# Designing an antibody against LsrG

The target is the autoinducer 2-degrading protein LsrG from Alphaproteobacteria.

Target sequence: MFVVTVEVVLKEDVIEELRSAFLAMDKASAEEAGCIKYVSSADVHDPRIIRIYEEWESMDALTLHFKTPHMTEFQKVFASVEASSMQAKVYEISRELPFPN

Starting antibody Fv, numbered sequentially along each chain: VH: DVQLQESGPGLVKPSQSLSLTCSVTGYSHDLLHYDSWIRQFPGNKLEWMGYILLETESDFNPSLKSRFSITRDTSKNQFFLKLNSVTTEDTATYYCTRNHVFFPYFEFWGQGTSVTVSS VL: DIQLTQTTSSLSASLGDRVTISCRASQDIDDSLNWYQQKPDGTVKLLIYYADKLASGVPSRFTASGSGRDYSLAISNLEQEDIATYFCQQSGSDLKTFGGGTKLEIK

All structures here are computed, and every verdict on binding comes from calculation rather than measurement.

## The heavy-chain loops

Trial 1. What happens on changing heavy-chain leucine 32 to phenylalanine, leucine 53 to phenylalanine and leucine 54 to histidine, along with light-chain tyrosine 50 to methionine?

Prediction: The modelled interaction gets much weaker. Phe32 reaches more target residues but loses Leu32's backbone hydrogen bond to target Ala88, while Phe53 still meets target Phe66. Leu54 rested on target Met59, Leu62 and Thr63; histidine keeps only Met59. Light-chain Met50 lets go of target Ala79. No single mutation can be blamed, and the starting design stays.

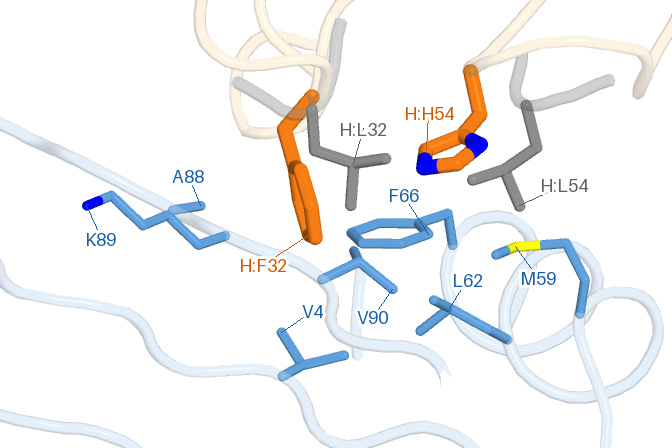
Heavy-chain leucine 32 to phenylalanine and leucine 54 to histidine near target Met59, Phe66 and Ala88, with old side chains gray, new ones orange and target residues blue. Only one of the repeated predictions is pictured each time, with dashes for its possible hydrogen bonds; the text counts only contacts that most of the models share.

Trial 2. How does heavy-chain leucine 54 to serine, in CDR-H2, fare alone?

Prediction: This mutation is expected to reduce affinity. Serine touches target Met59 but not Leu62 or Thr63, and neighboring heavy-chain Leu53 loses target Phe66. A small polar side chain probably cannot cover this largely hydrophobic helical patch.

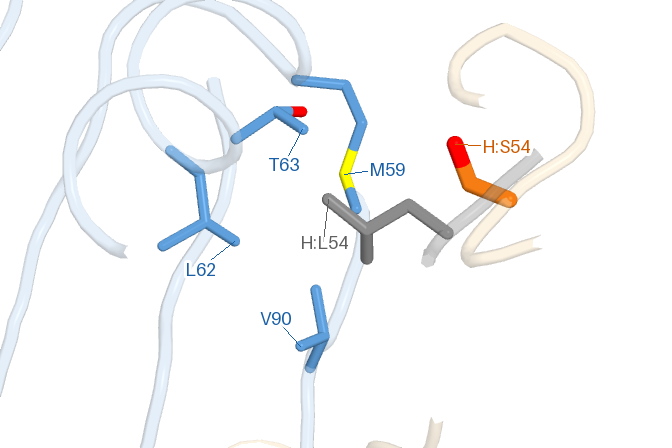
Heavy-chain leucine 54 to serine beside target Met59, Leu62 and Thr63.

Trial 3. What if heavy-chain leucine 54 to serine accompanies tyrosine 34 to leucine, valine 101 to isoleucine and phenylalanine 103 to histidine?

Prediction: The variant is far less likely to bind, by the model. Previously, Val101 and, faintly, Tyr34 touched target Phe66, and Phe103 lay against target Met86. No reliable arrangement of the complex emerges, so the new contacts are unknown.

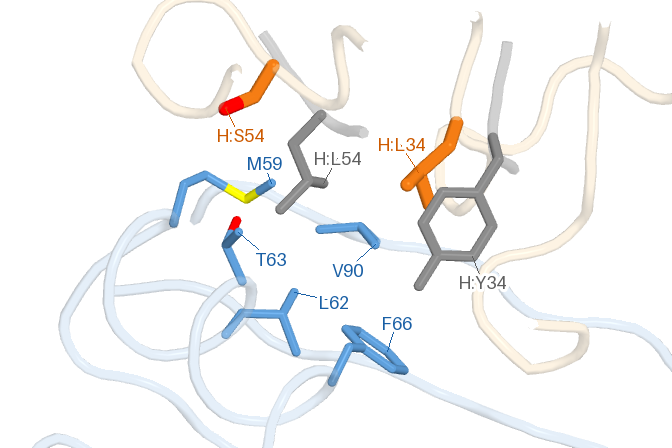
Heavy-chain leucine 54 to serine and tyrosine 34 to leucine, with target Met59, Leu62 and Phe66.

Trial 4. What does heavy-chain leucine 54 to tryptophan do?

Prediction: It is predicted to diminish binding. The large ring adds contacts with target Phe66 and Val90 and hydrogen-bonds to Thr63. However, heavy-chain Leu32 loses its backbone bond to target Ala88, and heavy-chain Glu57 comes near the like-charged target Asp60. Extra bulk may displace the surrounding loops, suggesting that leucine is about the size this site accepts.

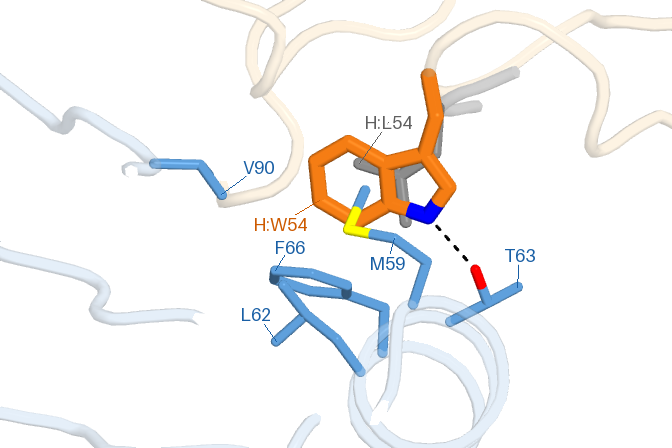
Heavy-chain leucine 54 to tryptophan among target Met59, Leu62, Thr63, Phe66 and Val90.

Trial 5. What follows from heavy-chain tyrosine 51 to phenylalanine?

Prediction: Expected affinity is essentially unchanged. This CDR-H2 tyrosine only grazes target Lys67, and phenylalanine makes no lasting contact, so the hydroxyl seems to contribute little. The mutation is not kept.

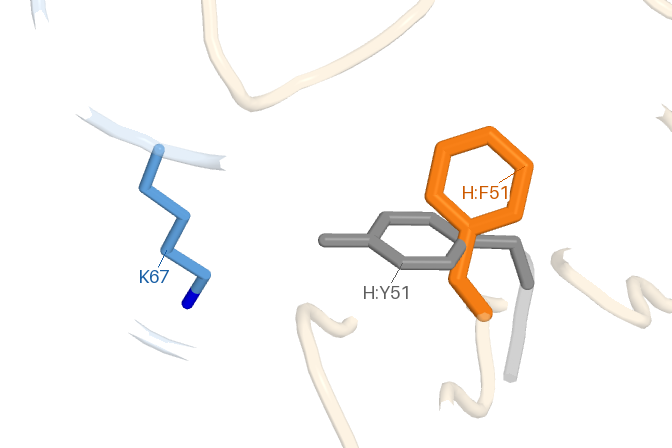
Heavy-chain tyrosine 51 to phenylalanine near target Lys67.

Trial 6. How do heavy-chain tyrosine 34 to histidine, leucine 54 to arginine and phenylalanine 102 to leucine behave together?

Prediction: Modelled binding weakens sharply, and the antibody's placement becomes uncertain. Phe102, in CDR-H3, had rested on target Val6 and Met86. Shrinking it while putting a charge at position 54 could disturb two hydrophobic patches, though the mutations' effects cannot be separated.

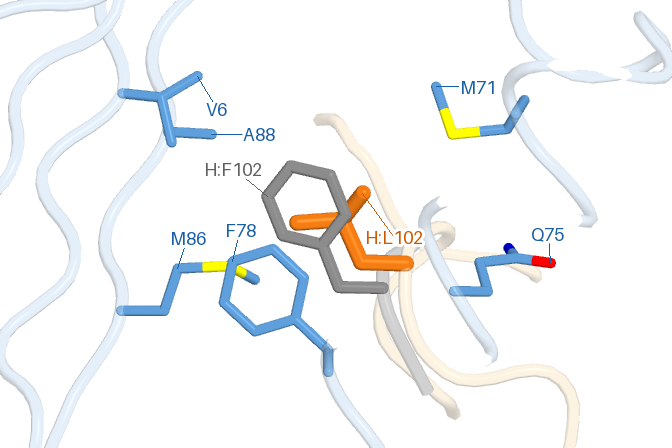
Heavy-chain phenylalanine 102 to leucine, with target Val6, Phe78 and Met86.

## The CDR1 loops and their neighbors

Trial 7. What comes of heavy-chain aspartate 30 to tyrosine, leucine 32 to phenylalanine and valine 101 to tyrosine, plus light-chain aspartate 30 to tyrosine?

Prediction: A large drop in affinity is expected, with no dependable model of the complex. The heavy-chain and light-chain aspartates formed salt bridges with target Lys89 and Lys76, respectively. Tyrosine cannot supply their charge, and the rings at 32 and 101 may crowd target Phe66.

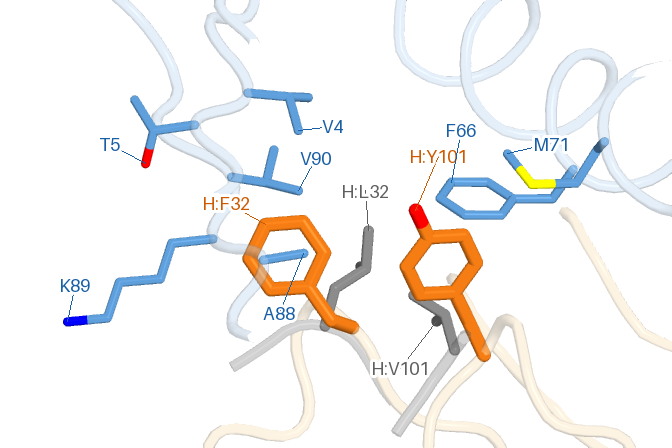
Heavy-chain leucine 32 to phenylalanine and valine 101 to tyrosine, overlaid on the earlier design's pose near target Phe66 and Ala88.

Trial 8. What is the effect of heavy-chain leucine 32 to tryptophan alone?

Prediction: The modelled interaction gets weaker. Tryptophan keeps leucine's contacts with target Phe66, Ala88 and Val90 and adds Val4, but the backbone bond to Ala88 disappears. Heavy-chain Leu31 and Phe103 also lose target Gln87 and Met86, respectively. As with phenylalanine here, a ring may keep CDR-H1 from lying close to the target strand.

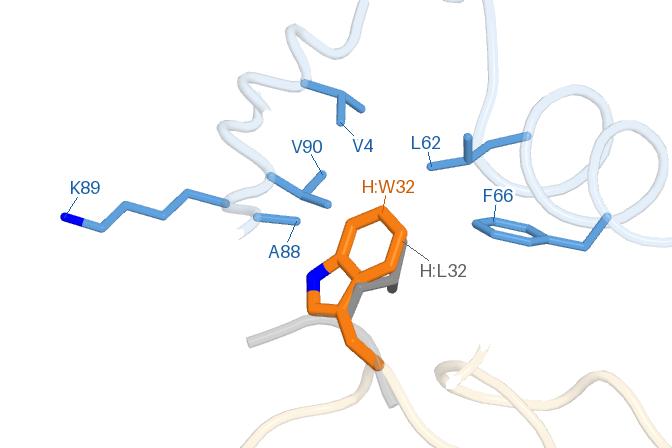
Heavy-chain leucine 32 to tryptophan beside target Val4, Phe66, Ala88 and Val90.

Trial 9. What about heavy-chain valine 101 to isoleucine and phenylalanine 102 to histidine, with light-chain aspartate 30 to glutamate?

Prediction: By the model, this variant is less likely to bind. Ile101 preserves valine's contact with target Phe66 and its backbone hydrogen bond to Gln75, and light-chain Glu30 still pairs with target Lys76. His102 trades target Val6 for Phe74, while heavy-chain Leu32 loses its backbone bond. Polar histidine in hydrophobic surroundings is a plausible but unproven cause.

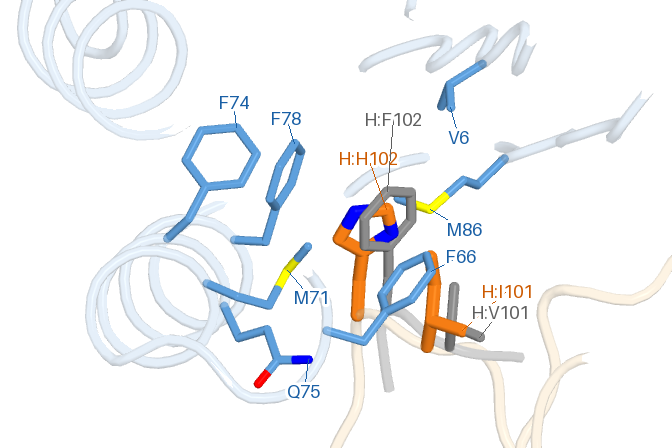
Heavy-chain phenylalanine 102 to histidine and valine 101 to isoleucine, with target Val6, Phe66, Phe74 and Met86.

Trial 10. How does the design respond to heavy-chain tyrosine 34 to aspartate?

Prediction: Computed binding holds about level. A faint contact with target Phe66 goes, and the backbone of heavy-chain Ser58 gains a hydrogen bond to target Lys67. Position 34 appears peripheral, and the starting design remains the best design so far.

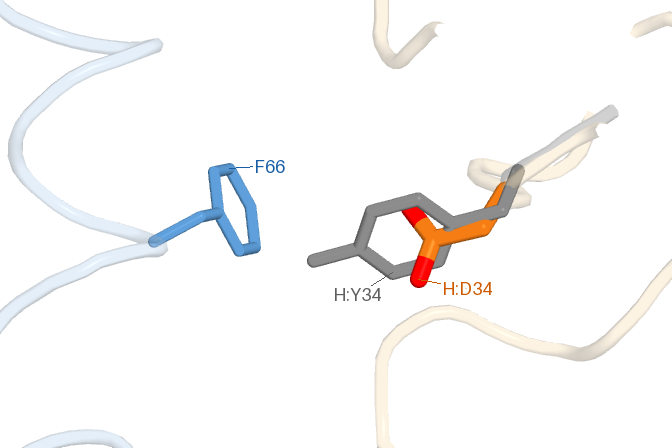
Heavy-chain tyrosine 34 to aspartate near target Phe66.

## CDR-H3 and the light chain

Trial 11. What results from heavy-chain aspartate 30 to asparagine, phenylalanine 102 to tyrosine and phenylalanine 103 to serine?

Prediction: The combination is expected to enhance affinity. Where Phe102 met target Val6 and Met86, tyrosine lies against Met71, Phe74, Phe78 and Met86. Asn30 gives up the salt bridge to target Lys89, Ser103 leaves target Met86, and heavy-chain Leu32 loses its backbone bond. Broader aromatic packing may outweigh these losses, although no mutation is isolated. All three are carried forward.

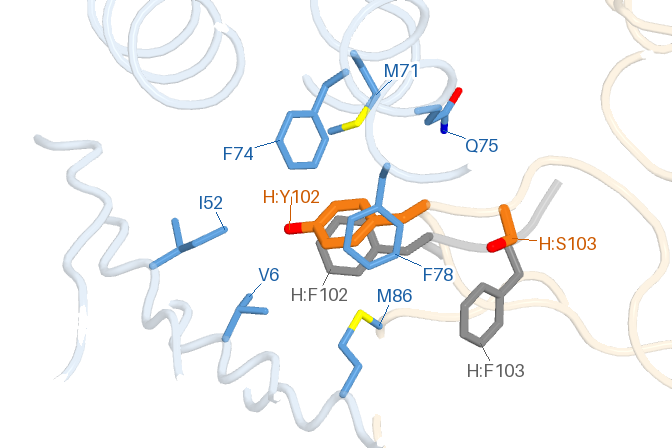
Heavy-chain phenylalanine 102 to tyrosine and phenylalanine 103 to serine, with target Met71, Phe74, Phe78 and Met86.

Trial 12. What does light-chain tyrosine 49 to lysine, a framework mutation, do to this design?

Prediction: It is predicted to boost binding and joins the best design so far. Both side chains rest on target Ala79 and hydrogen-bond to its backbone, so the contacts do not explain the gain.

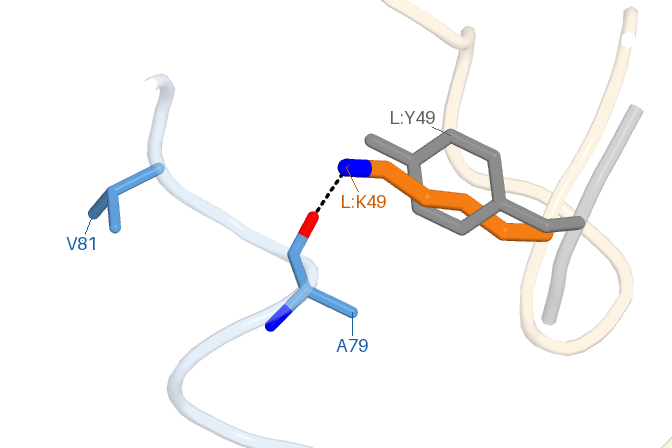
Light-chain tyrosine 49 to lysine beside target Ala79 and Val81.

Trial 13. What happens with heavy-chain leucine 32 to lysine, tyrosine 51 to arginine and leucine 54 to serine, plus light-chain aspartate 30 to glutamate?

Prediction: The model finds binding much less likely and settles on no trustworthy complex. Serine at 54 is already unfavorable alone, and Lys32 would bring a charge to where leucine meets target Phe66, Ala88 and Val90. Losing both hydrophobic side chains may account for the decline.

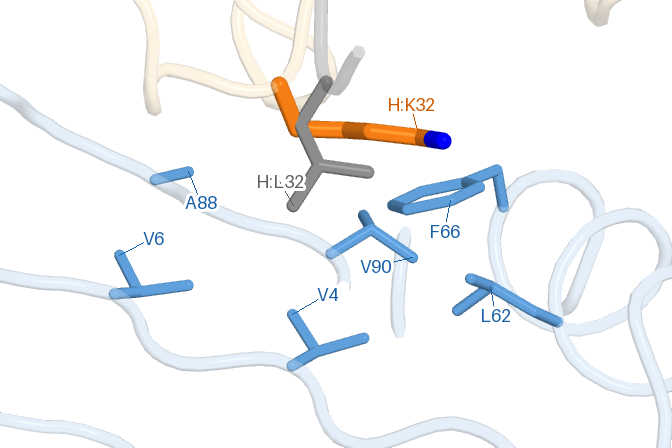
Heavy-chain leucine 32 to lysine, overlaid on the earlier design's pose near target Phe66, Ala88 and Val90.

Trial 14. How does light-chain tyrosine 50 to valine, in CDR-L2, compare?

Prediction: The modelled interaction stays about as strong. Valine drops the contact with target Gln75 but retains Lys76 and Ala79, and light-chain Asp30 gains a backbone hydrogen bond to Lys76. The ring seems dispensable, but the mutation is not adopted.

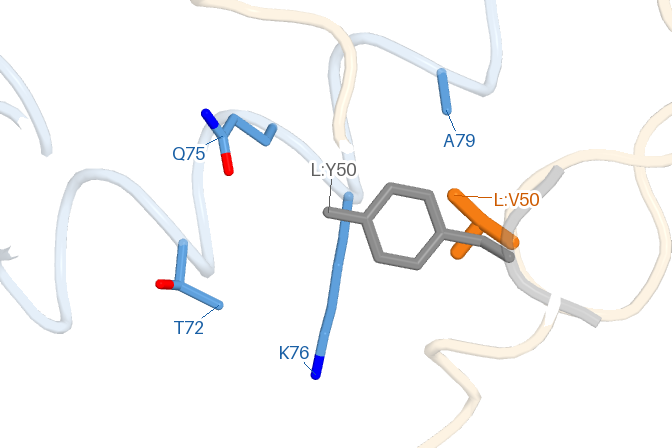
Light-chain tyrosine 50 to valine near target Gln75, Lys76 and Ala79.

## The loops around target Phe66 and Lys76

Trial 15. What follows from heavy-chain leucine 32 to glycine, tyrosine 34 to valine and tyrosine 102 to phenylalanine, with light-chain aspartate 30 to histidine?

Prediction: These mutations are predicted to diminish binding. Gly32 loses target Phe66 and Val90, and light-chain His30 forfeits the salt bridge to target Lys76. Val34 makes no lasting contact. Tyr102 by now also reaches target Val6 and Ile52, and phenylalanine keeps all its partners except Val6. The lost leucine and salt bridge are the likelier causes.

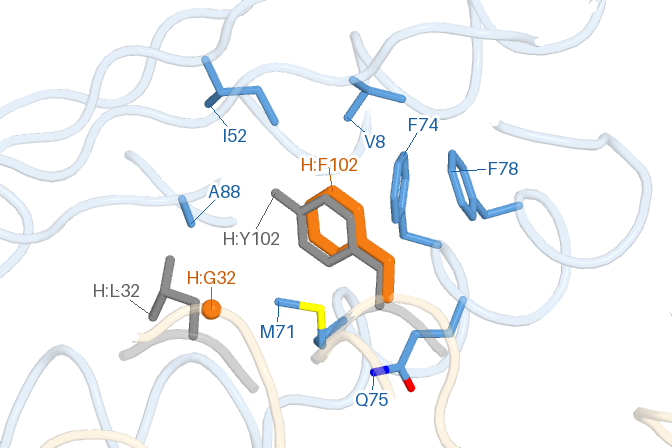
Heavy-chain tyrosine 102 to phenylalanine and leucine 32 to glycine, with target Ile52, Phe74, Phe78 and Ala88.

Trial 16. What comes of heavy-chain glutamate 57 to serine, aspartate 59 to glutamate, valine 101 to isoleucine and proline 104 to asparagine?

Prediction: The modelled interaction gets stronger. Ser57 stays on target Thr63, while the salt bridge to target Lys67 passes to Glu59, which reaches where the shorter aspartate did not. Ile101 adds target Ala88 to valine's contacts, and Asn104 only brushes target Gln75, which proline rested against. Heavy-chain Leu32 regains its backbone bond, and heavy-chain His100 meets target Phe78. The gain belongs to the set, and all four are kept.

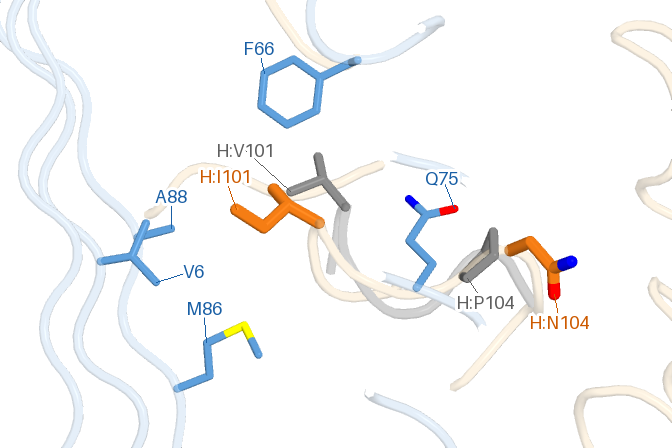
Heavy-chain valine 101 to isoleucine and proline 104 to asparagine, with target Phe66, Gln75 and Ala88.

## What LsrG wants from a binder

The best design overall combines the mutations of trials 11, 12 and 16. It is far more likely to bind than the start, by the model, and its interface is predicted with confidence.

Final sequence: VH: DVQLQESGPGLVKPSQSLSLTCSVTGYSHNLLHYDSWIRQFPGNKLEWMGYILLETSSEFNPSLKSRFSITRDTSKNQFFLKLNSVTTEDTATYYCTRNHIYSNYFEFWGQGTSVTVSS VL: DIQLTQTTSSLSASLGDRVTISCRASQDIDDSLNWYQQKPDGTVKLLIKYADKLASGVPSRFTASGSGRDYSLAISNLEQEDIATYFCQQSGSDLKTFGGGTKLEIK

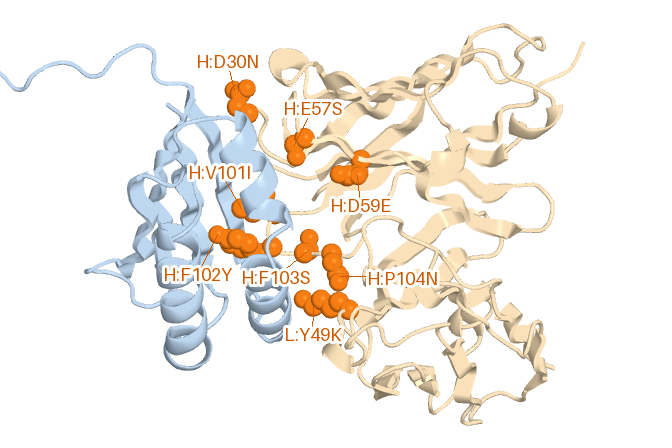
The final complex, with the target pale blue, the antibody pale orange and side chains that differ from the start as orange spheres.

The predictions favor a hydrophobic center carried by the heavy chain. Leucine suits position 32, against target Phe66, Ala88 and Val90, and position 54, against target Met59 and Leu62. Leu53 and Ile101 also cover target Phe66. At 102, the favored designs place tyrosine among target Val6, Met71, Phe74, Phe78 and Met86.

Around this center, the best design pairs acidic side chains with target lysines: heavy-chain Glu59 with Lys67, and light-chain Asp30 and Asp31 with Lys76. Lysine is preferred to tyrosine at light-chain 49, beside target Ala79. Heavy-chain 34 and 51 and light-chain 50 tolerate the single mutations tried, and the salt bridge to target Lys89 can be given up.

The predictions argue against tryptophan at heavy-chain 32 or 54 and serine at 54. Combinations that put glycine, phenylalanine or charged residues in place of these leucines also fare poorly. A side chain that touches more of the target can still lower predicted affinity, apparently by disturbing its neighbors' fit.